# Substitutions in a minibinder against a secreted salivary protein of Culicoides nubeculosus

The surface covered by the binder was a patch of beta strands bearing tyrosine and isoleucine side chains, with arginines and polar loops around it. It belongs to a secreted salivary protein of the biting midge Culicoides nubeculosus.

Target sequence: MMKFSICFILISYFTFATAFKGTCHIYSAGGGRALNPHPTSWRLMASSASVPRVIDEDGKIGWSGGVMCAFGNGEIFVYDRNAQQNKGPNCKWNLKKSGAYYTIENQQYKGSYIGIYGQIVYGRKKTRLDSNPEHFQLKC

Starting binder, a helical design of 63 residues: SIEINNELARELTFQLRQEPEDFEEDDIEFFLELVQSKPMDPEVKAEAIAALKKALEQARAAQ

The two are predicted to dock like this:
């Protein structure tokens, strides 16, 4: 307990220098929604099912052989399984604590946060960090 | 691309018809402006704008 809390505090303190790593479910702050690919377009959508997300030290967030990537000036997010294409900073994220929640910002498109609006997943520019659409719960 | 925008607009239309209460007024205003500004098939755009305007009226009336 104390060892885990100390590591968590240090990771939060050094978010710009130290990467988060873990395997966690990621749910919307409003509850019950997770990020999942549309079955044909692979665009991220919100739905109730979740599998654990593997978050690595580089900021990749993935599951089942693919990772989340941003396109369209950071407004569009997709699940990309192409290992030859999904290694750039547009496929890496910053998880940062925001009160009781986390925000998920793209590393290439600064200011692009993943937001959930109904079942729509979209990146609004110039978002307020205290907004529930951009806030997530991690369950490790 | 136009097809990515079509997909977004079709999904907005579907969600707003099924569960308009999942969207707050500020979010509806944002997506209405977004759909109006993005290139997409005219029929897809018109349907999404109509759904967004209806949802906006409902959200404002609930205040």

Every structure and binding outcome here was predicted by computer, and none was measured.

In the starting model, the binder's first helix laid Ile4 against target Ile76, Leu8 against target Arg43, Ile120 and Tyr122, and Glu11 against target Ile120. Its Glu7 and Gln15 were hydrogen bonded to target Ser41 and Gln119, respectively. In the following binder loop, Phe23 rested on target Tyr117, Gly118 and Ile120.

From the second helix, binder Phe30, Phe31 and Leu34 gathered around target Tyr122, while binder Asp26 and Asp27 formed salt bridges with target Arg124. Just beyond that helix, binder Lys38 paired with target Glu75. Each variant was built from, and compared with, the best design up to that point, called the reference.

## 1. Q15N

Q15N left predicted binding about the same. Binder Gln15 had packed and hydrogen bonded against target Gln119; asparagine, one methylene shorter, gave up the packing and bonded to that residue's backbone. Elsewhere, binder Glu11 gained a salt bridge with target Arg43, while binder Phe31 lost contact with target Ile120. These changes may have offset each other, and the starting design remained the reference.

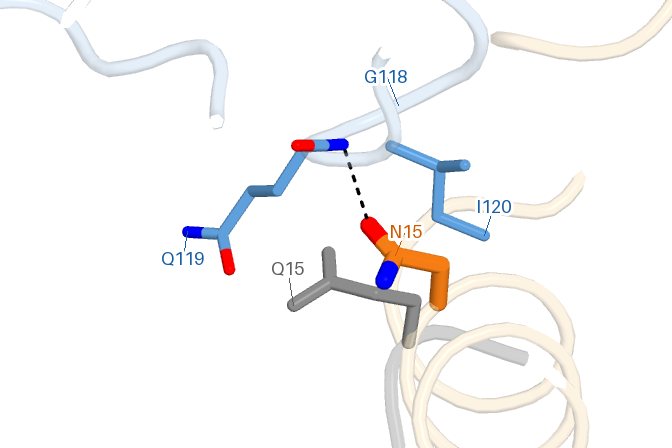
Q15N near target Gly118, Gln119 and Ile120, with the old side chain in gray, the new one in orange and the target's residues in blue. Dashes in these pictures mark polar contacts in a single prediction; only those that persist from model to model count as bonds in the text.

## 2. Q15N and D22E

With Q15N and D22E together, the modelled interaction got stronger. In the binder loop, Asp22 had only grazed target Arg33 and Gly118, whereas the longer glutamate settled against Gly118. Binder Asn15 bonded to the backbone of target Gln119 and this time packed against it too. Salt bridges appeared from binder Glu7 and Glu11 to target Arg43, and from binder Glu19 to target Arg33, although binder Phe31 again left target Ile120.

Since Q15N alone had been neutral, the gain pointed to D22E, by itself or in cooperation with Asn15. Both substitutions were carried forward.

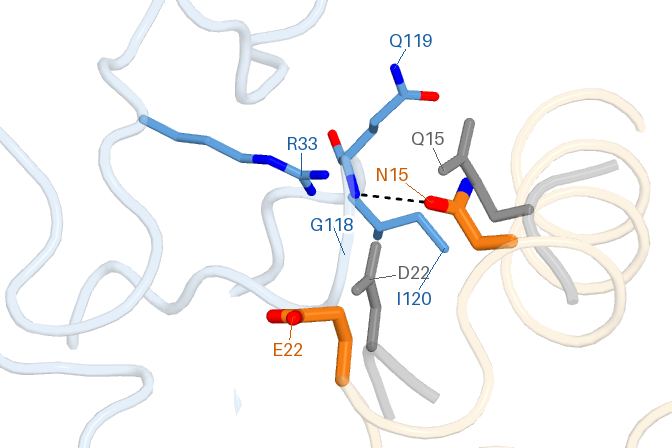
Q15N and D22E with target Arg33, Gly118, Gln119 and Ile120.

## 3. F23Y and F31K

The variant carrying F23Y and F31K was predicted to bind far more weakly and was dropped. Both binder phenylalanines had lain against target Tyr117, with Phe31 also meeting target Tyr122. The variant could not be placed reliably, so its contacts were unknown. A charged lysine among aromatic rings was a plausible cause, but the added hydroxyl at position 23 could also have contributed.

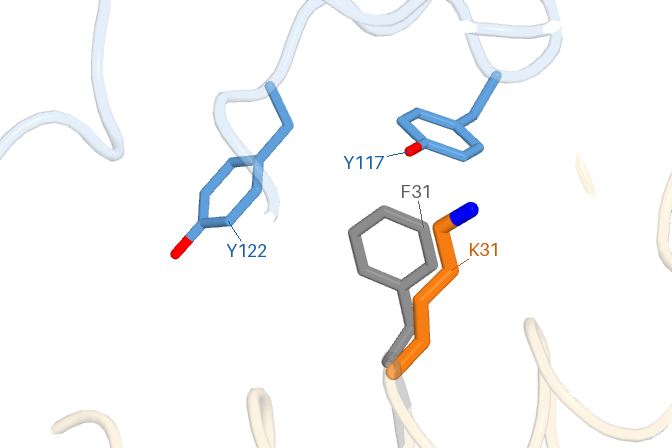
F31K laid onto the earlier design's pose, beside target Tyr117 and Tyr122.

## 4. E22L and F30E

Combining E22L with F30E made the modelled interaction much weaker, and neither was kept. Binder Glu22 had rested on target Gly118, and binder Phe30 on target Tyr122 and Arg124. No dependable binding geometry emerged. A phenyl ring can lie against both a tyrosine and the flat end of an arginine, so its loss was probably costly, though the loop substitution's share could not be separated.

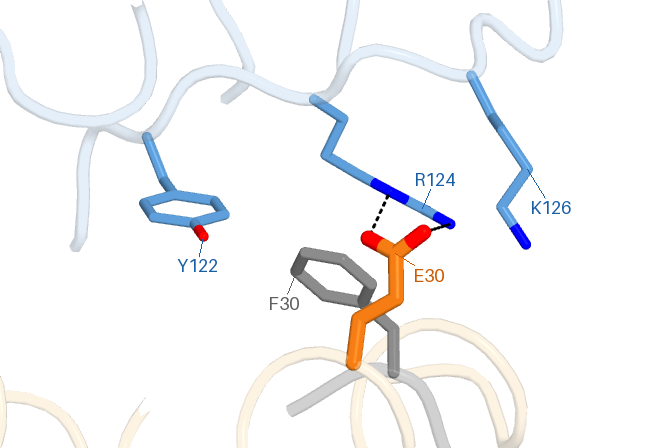
F30E with target Tyr122, Arg124 and Lys126.

## 5. F30D and K54A

Predicted binding was far weaker with F30D and K54A, so the reference stood. Binder Asp30 still touched target Arg124 and formed a salt bridge with it, but the packing against target Tyr122 was gone. Binder Asp26 lost its own bridge to that arginine, and binder Glu7 its hydrogen bond to target Ser41. Position 54, in the binder's third helix, had no lasting target contact before or after, making F30D the likelier cause.

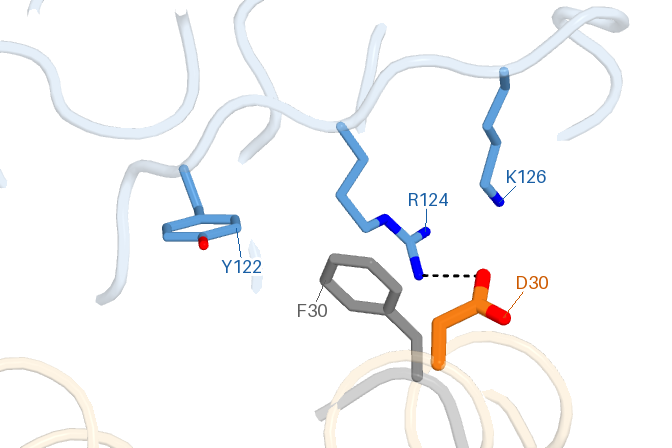
F30D beside target Tyr122, Arg124 and Lys126.

## 6. F14T and F30E

F14T with F30E weakened the modelled interaction, and the pair was set aside. In the first helix, binder Phe14 had just brushed target Gln119, and threonine made no persistent contact. Binder Glu30 behaved like the aspartate: it paired with target Arg124 and left target Tyr122, while the bridge from binder Asp26 disappeared. An acid here seemed to trade one salt bridge for another at the price of aromatic packing.

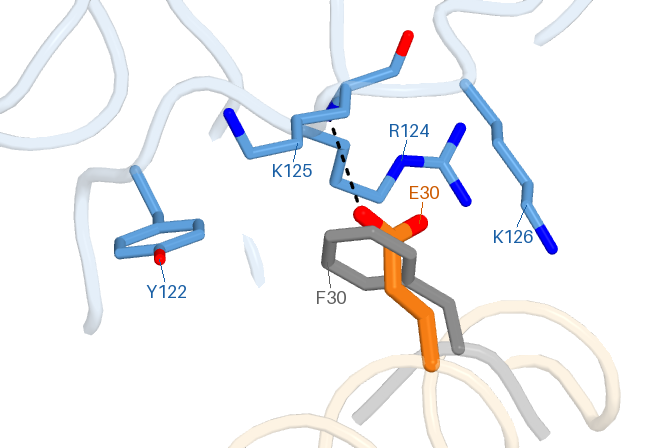
F30E among target Tyr122, Arg124, Lys125 and Lys126.

## 7. E57A

E57A made no appreciable difference to predicted binding. Neither glutamate nor alanine at this position in the binder's third helix engaged the target steadily, which fitted the outcome. The substitution was not retained.

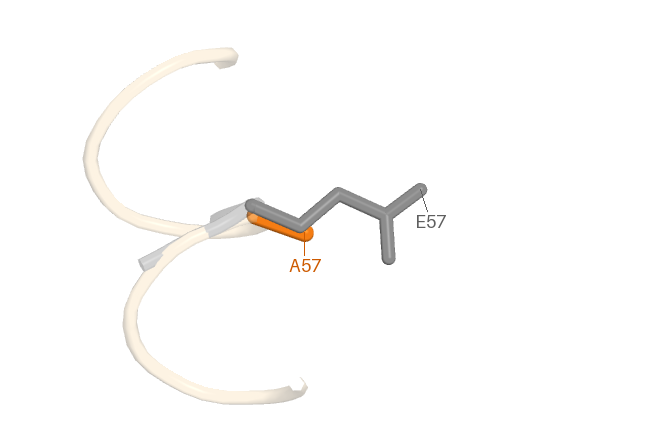
E57A, with no target residue close enough to be drawn.

## 8. E11N and L34E

With E11N and L34E, the design was predicted to bind more weakly, and the reference was unchanged. Binder Asn11 kept the packing against target Ile120 but, being neutral, lost the salt bridge with target Arg43. At binder position 34, glutamate exchanged leucine's packing on target Tyr122 for a hydrogen bond and brought a negative charge close to target Glu75. Binder Glu7 also lost its bond to target Ser41. Either substitution could have accounted for the decline.

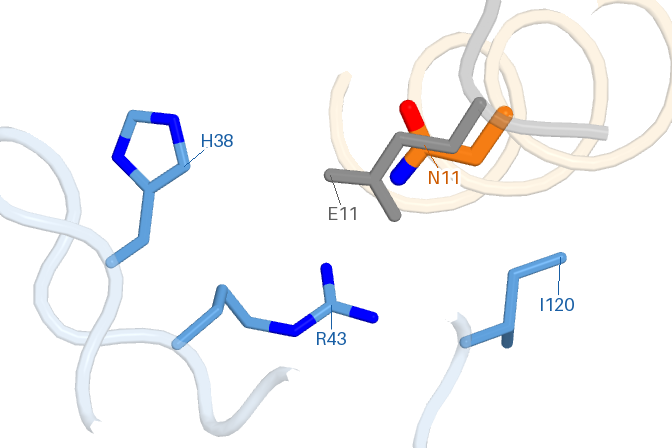
E11N with target His38, Arg43 and Ile120.

## 9. L12N and F30L

L12N and F30L together left the modelled interaction much weaker and were discarded. Binder Leu12 had contacted target Ile120 in the reference, and binder Phe30 had spanned target Tyr122 and Arg124. With no trustworthy placement of the variant, the explanation rested on chemistry: asparagine is a poor partner for isoleucine, and leucine, although hydrophobic, lacks the broad face of a ring.

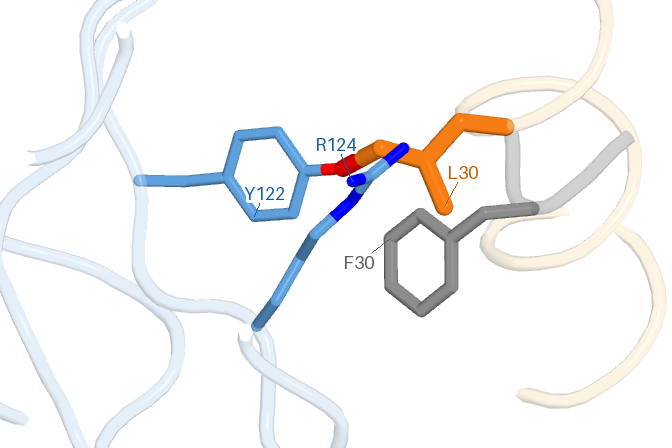
F30L next to target Tyr122 and Arg124.

## 10. E7M and E11Y

The E7M and E11Y variant was predicted to bind much more weakly and went no further. Both binder glutamates had paired with target Arg43, with Glu7 also bonding to target Ser41 and Glu11 touching target Ile120. The new complex was too uncertain to read. Replacing the acids around that arginine with bulky neutral groups probably removed useful attraction and may have added crowding.

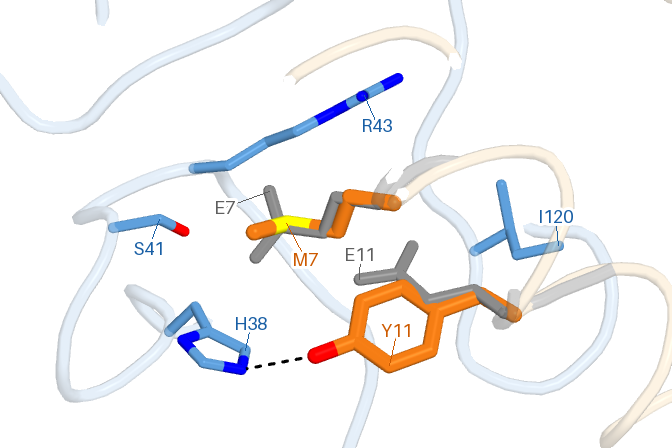
E7M and E11Y with target His38, Ser41, Arg43 and Ile120.

## 11. I4K and N15M

The pairing of I4K and N15M greatly weakened the modelled interaction and was rejected. Binder Ile4 had made a nonpolar contact with target Ile76, and binder Asn15 had bonded to the backbone of target Gln119. No convincing docked arrangement remained. Lysine would bring charge to the former site and methionine could not reproduce the amide's hydrogen bond, so either end of the first helix might have loosened.

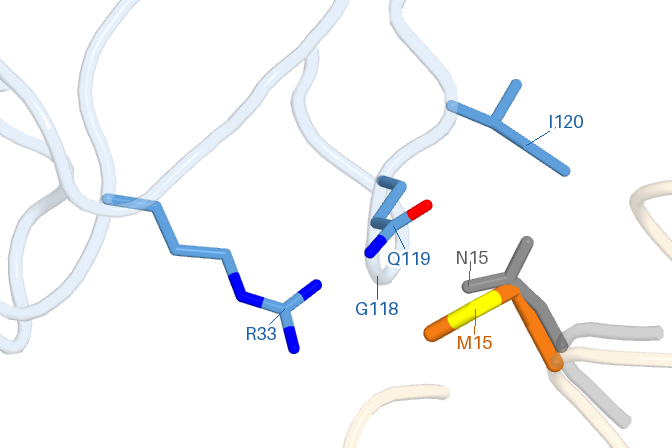
N15M near target Arg33, Gly118, Gln119 and Ile120.

## 12. E19Q and D26E

E19Q and D26E gave weaker predicted binding, so neither was adopted. In the binder loop, Glu19 had formed a salt bridge with target Arg33, but neutral glutamine only skimmed target Arg33 and Gly118. Binder Glu26 kept the charge of aspartate yet scarcely met target Arg124, its former salt bridge partner. Charge may have mattered at one site and side chain length at the other.

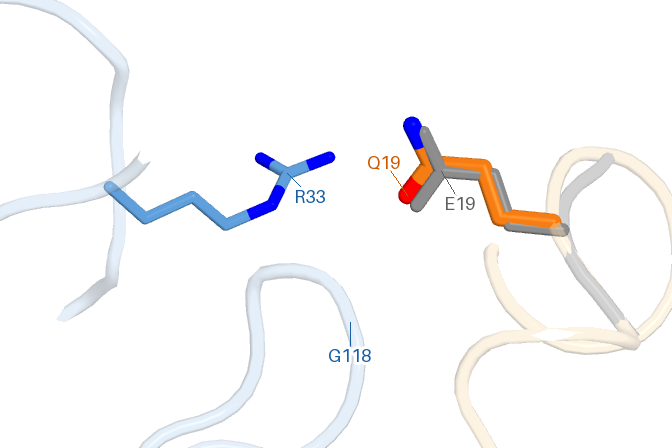
E19Q beside target Arg33 and Gly118.

## 13. L12V and F31Y

After L12V and F31Y, the modelled interaction was far weaker, and the reference held. Binder Leu12 had covered target Ile120, and binder Phe31 had sat against target Tyr117 and Tyr122. The variant's position was unresolved. Valine is shorter and less suited to a helix, while tyrosine's hydroxyl needs room and a polar partner; either could have disturbed a close fit.

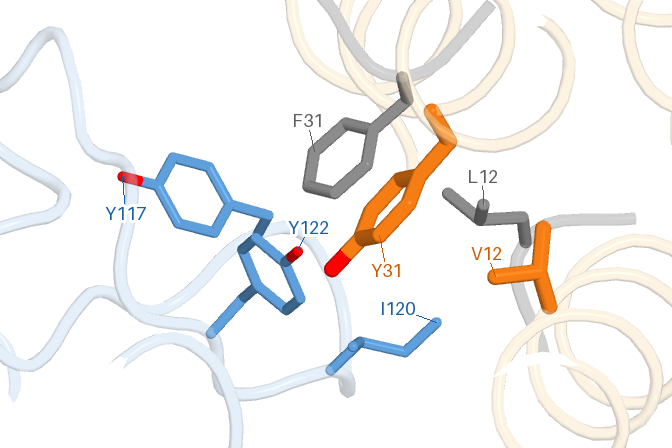
L12V and F31Y with target Tyr117, Ile120 and Tyr122.

## 14. E11K and F23M

The design bearing E11K and F23M was predicted to bind more weakly and was not kept. Binder Lys11 packed against target Met45 and Ile120 and hydrogen bonded to target Gln119, but the bridge to target Arg43 was lost. Binder Met23 retained little of phenylalanine's contact with target Tyr117.

Other contacts shifted too. Binder Leu8 reached target Ile120, binder Glu22 left target Gly118 to pair with target Arg33, binder Asn15 lost its backbone hydrogen bond, and binder Asp27 came near the like charge of target Glu134. The new contacts apparently did not repay the losses.

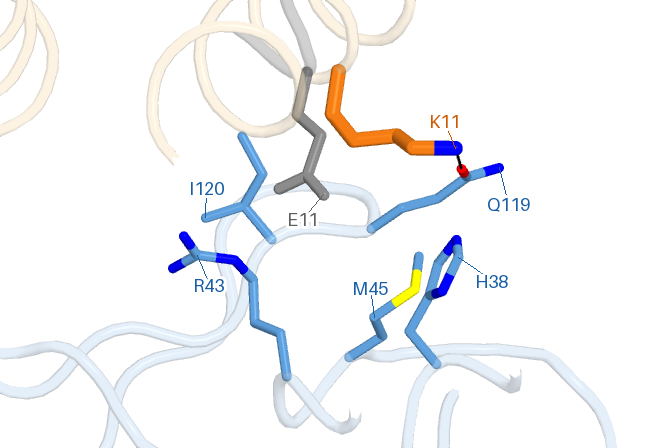
E11K among target His38, Arg43, Met45, Gln119 and Ile120.

## 15. E7G and E19D

With E7G and E19D, the modelled interaction got weaker, and both were left behind. Glycine at binder position 7 removed the links to target Ser41 and Arg43, and may also have destabilized the helix. The shorter binder Asp19 hardly reached target Arg33, which paired with binder Glu22 instead. That replacement bridge seemed insufficient to compensate.

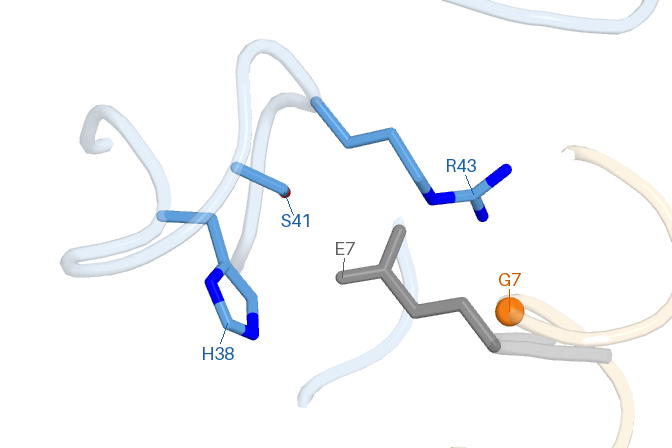
E7G with target His38, Ser41 and Arg43.

## 16. L8I and A59V

The L8I and A59V variant was predicted to bind more tightly and became the reference. Binder Ile8 packed against target Tyr122 just as leucine had, and binder position 59, in the third helix, had no regular target contact with either side chain. The contacts therefore did not explain the gain. A subtly better fit at position 8 or altered packing within the binder was possible, but neither substitution was tested alone.

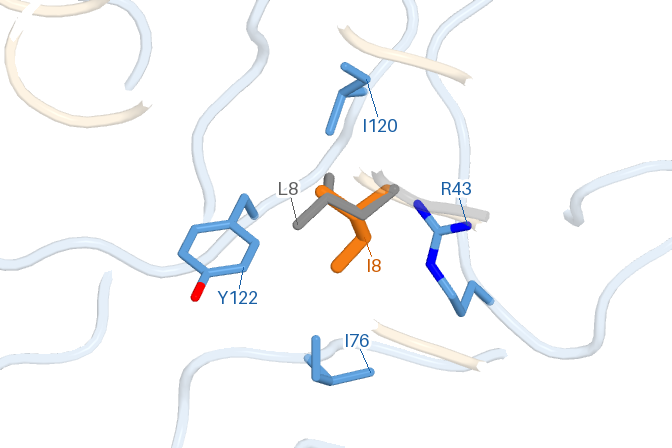
L8I near target Arg43, Ile76, Ile120 and Tyr122.

## 17. D27A

D27A strengthened the modelled interaction and was carried into the reference. Binder Asp27 had packed against target Tyr117 and formed a salt bridge with target Arg124; alanine kept only the packing. With binder Asp26 already serving that arginine, the neighbouring acid may have contributed less than it cost to strip of water beside an aromatic ring. Alanine's preference for helices could also have helped.

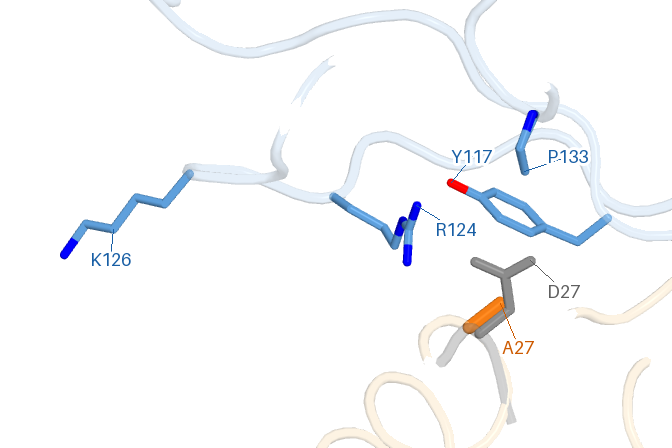
D27A with target Tyr117, Arg124, Lys126 and Pro133.

## 18. I8E

With I8E alone, the design was predicted to bind far more weakly, so isoleucine stayed. Binder Ile8 had rested against target Tyr122, and the glutamate variant yielded no reliable complex. Although target Arg43 lay nearby, the position appeared to need nonpolar packing and to tolerate a carboxylate poorly.

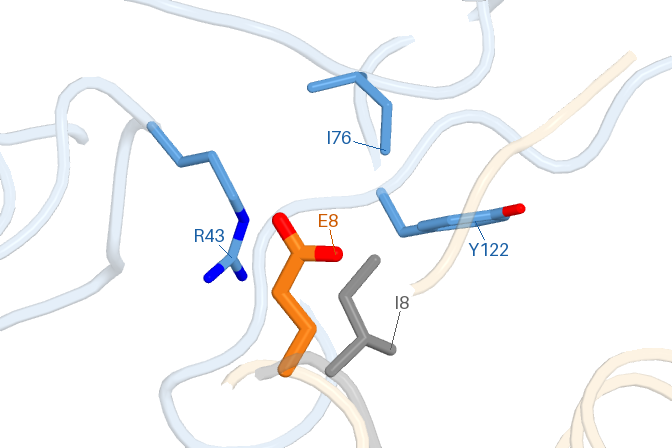
I8E laid onto the earlier design's pose, with target Arg43, Ile76 and Tyr122.

## The resulting design and the target's preferences

The best design overall was variant 17, which carried L8I, Q15N, D22E, D27A and A59V. It was predicted to bind far more tightly than the starting design, and its interface was modelled with confidence.

Final sequence: SIEINNEIARELTFNLRQEPEEFEEDAIEFFLELVQSKPMDPEVKAEAIAALKKALEQVRAAQ

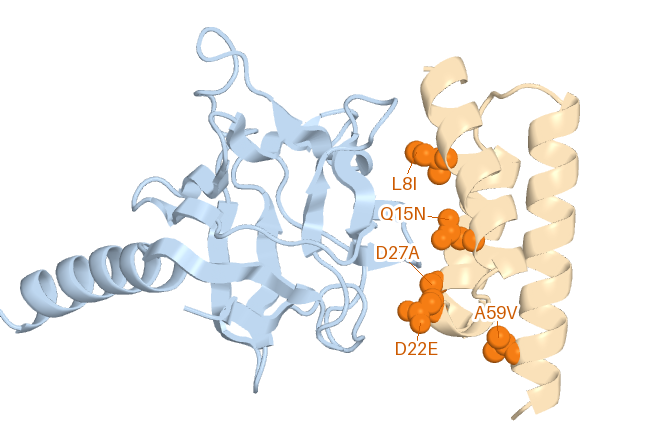
The whole final complex, with the target in pale blue, the binder in pale orange and the side chains that differ from the start as orange spheres.

The predictions favored a nonpolar centre. On the binder's first helix, Ile4 met target Phe71 and Ile76, Ile8 met target Tyr122, and Leu12 met target Ile120. Binder Phe23, Ala27 and Phe31 covered target Tyr117, while binder Phe30, Phe31 and Leu34 surrounded target Tyr122. The clearest evidence, from single substitutions, favored isoleucine over glutamate at position 8 and alanine over aspartate at 27. Most other preferences were inferred from paired substitutions.

Around that centre, the models favored acids of suitable length facing the target's arginines: binder Glu7 and Glu11 at Arg43, Glu19 at Arg33, and Asp26 at Arg124. Binder Glu7 and Glu11 also hydrogen bonded to target Ser41 and His38, respectively. Glutamate suited binder position 22 beside target Gly118, and either amide served at 15 beside target Gln119 when compared directly. Binder Lys38 paired with target Glu75 but was never varied.

The predictions argued against putting charge into the nonpolar centre, replacing the phenylalanines at binder positions 23, 30 and 31 even with similar residues, and neutralizing or resizing the acids at 7, 11, 19 and 26. Salt bridges were not always an asset: near target Arg124, the favored binder had an aspartate at 26, a small neutral side chain at 27 and an aromatic ring at 30.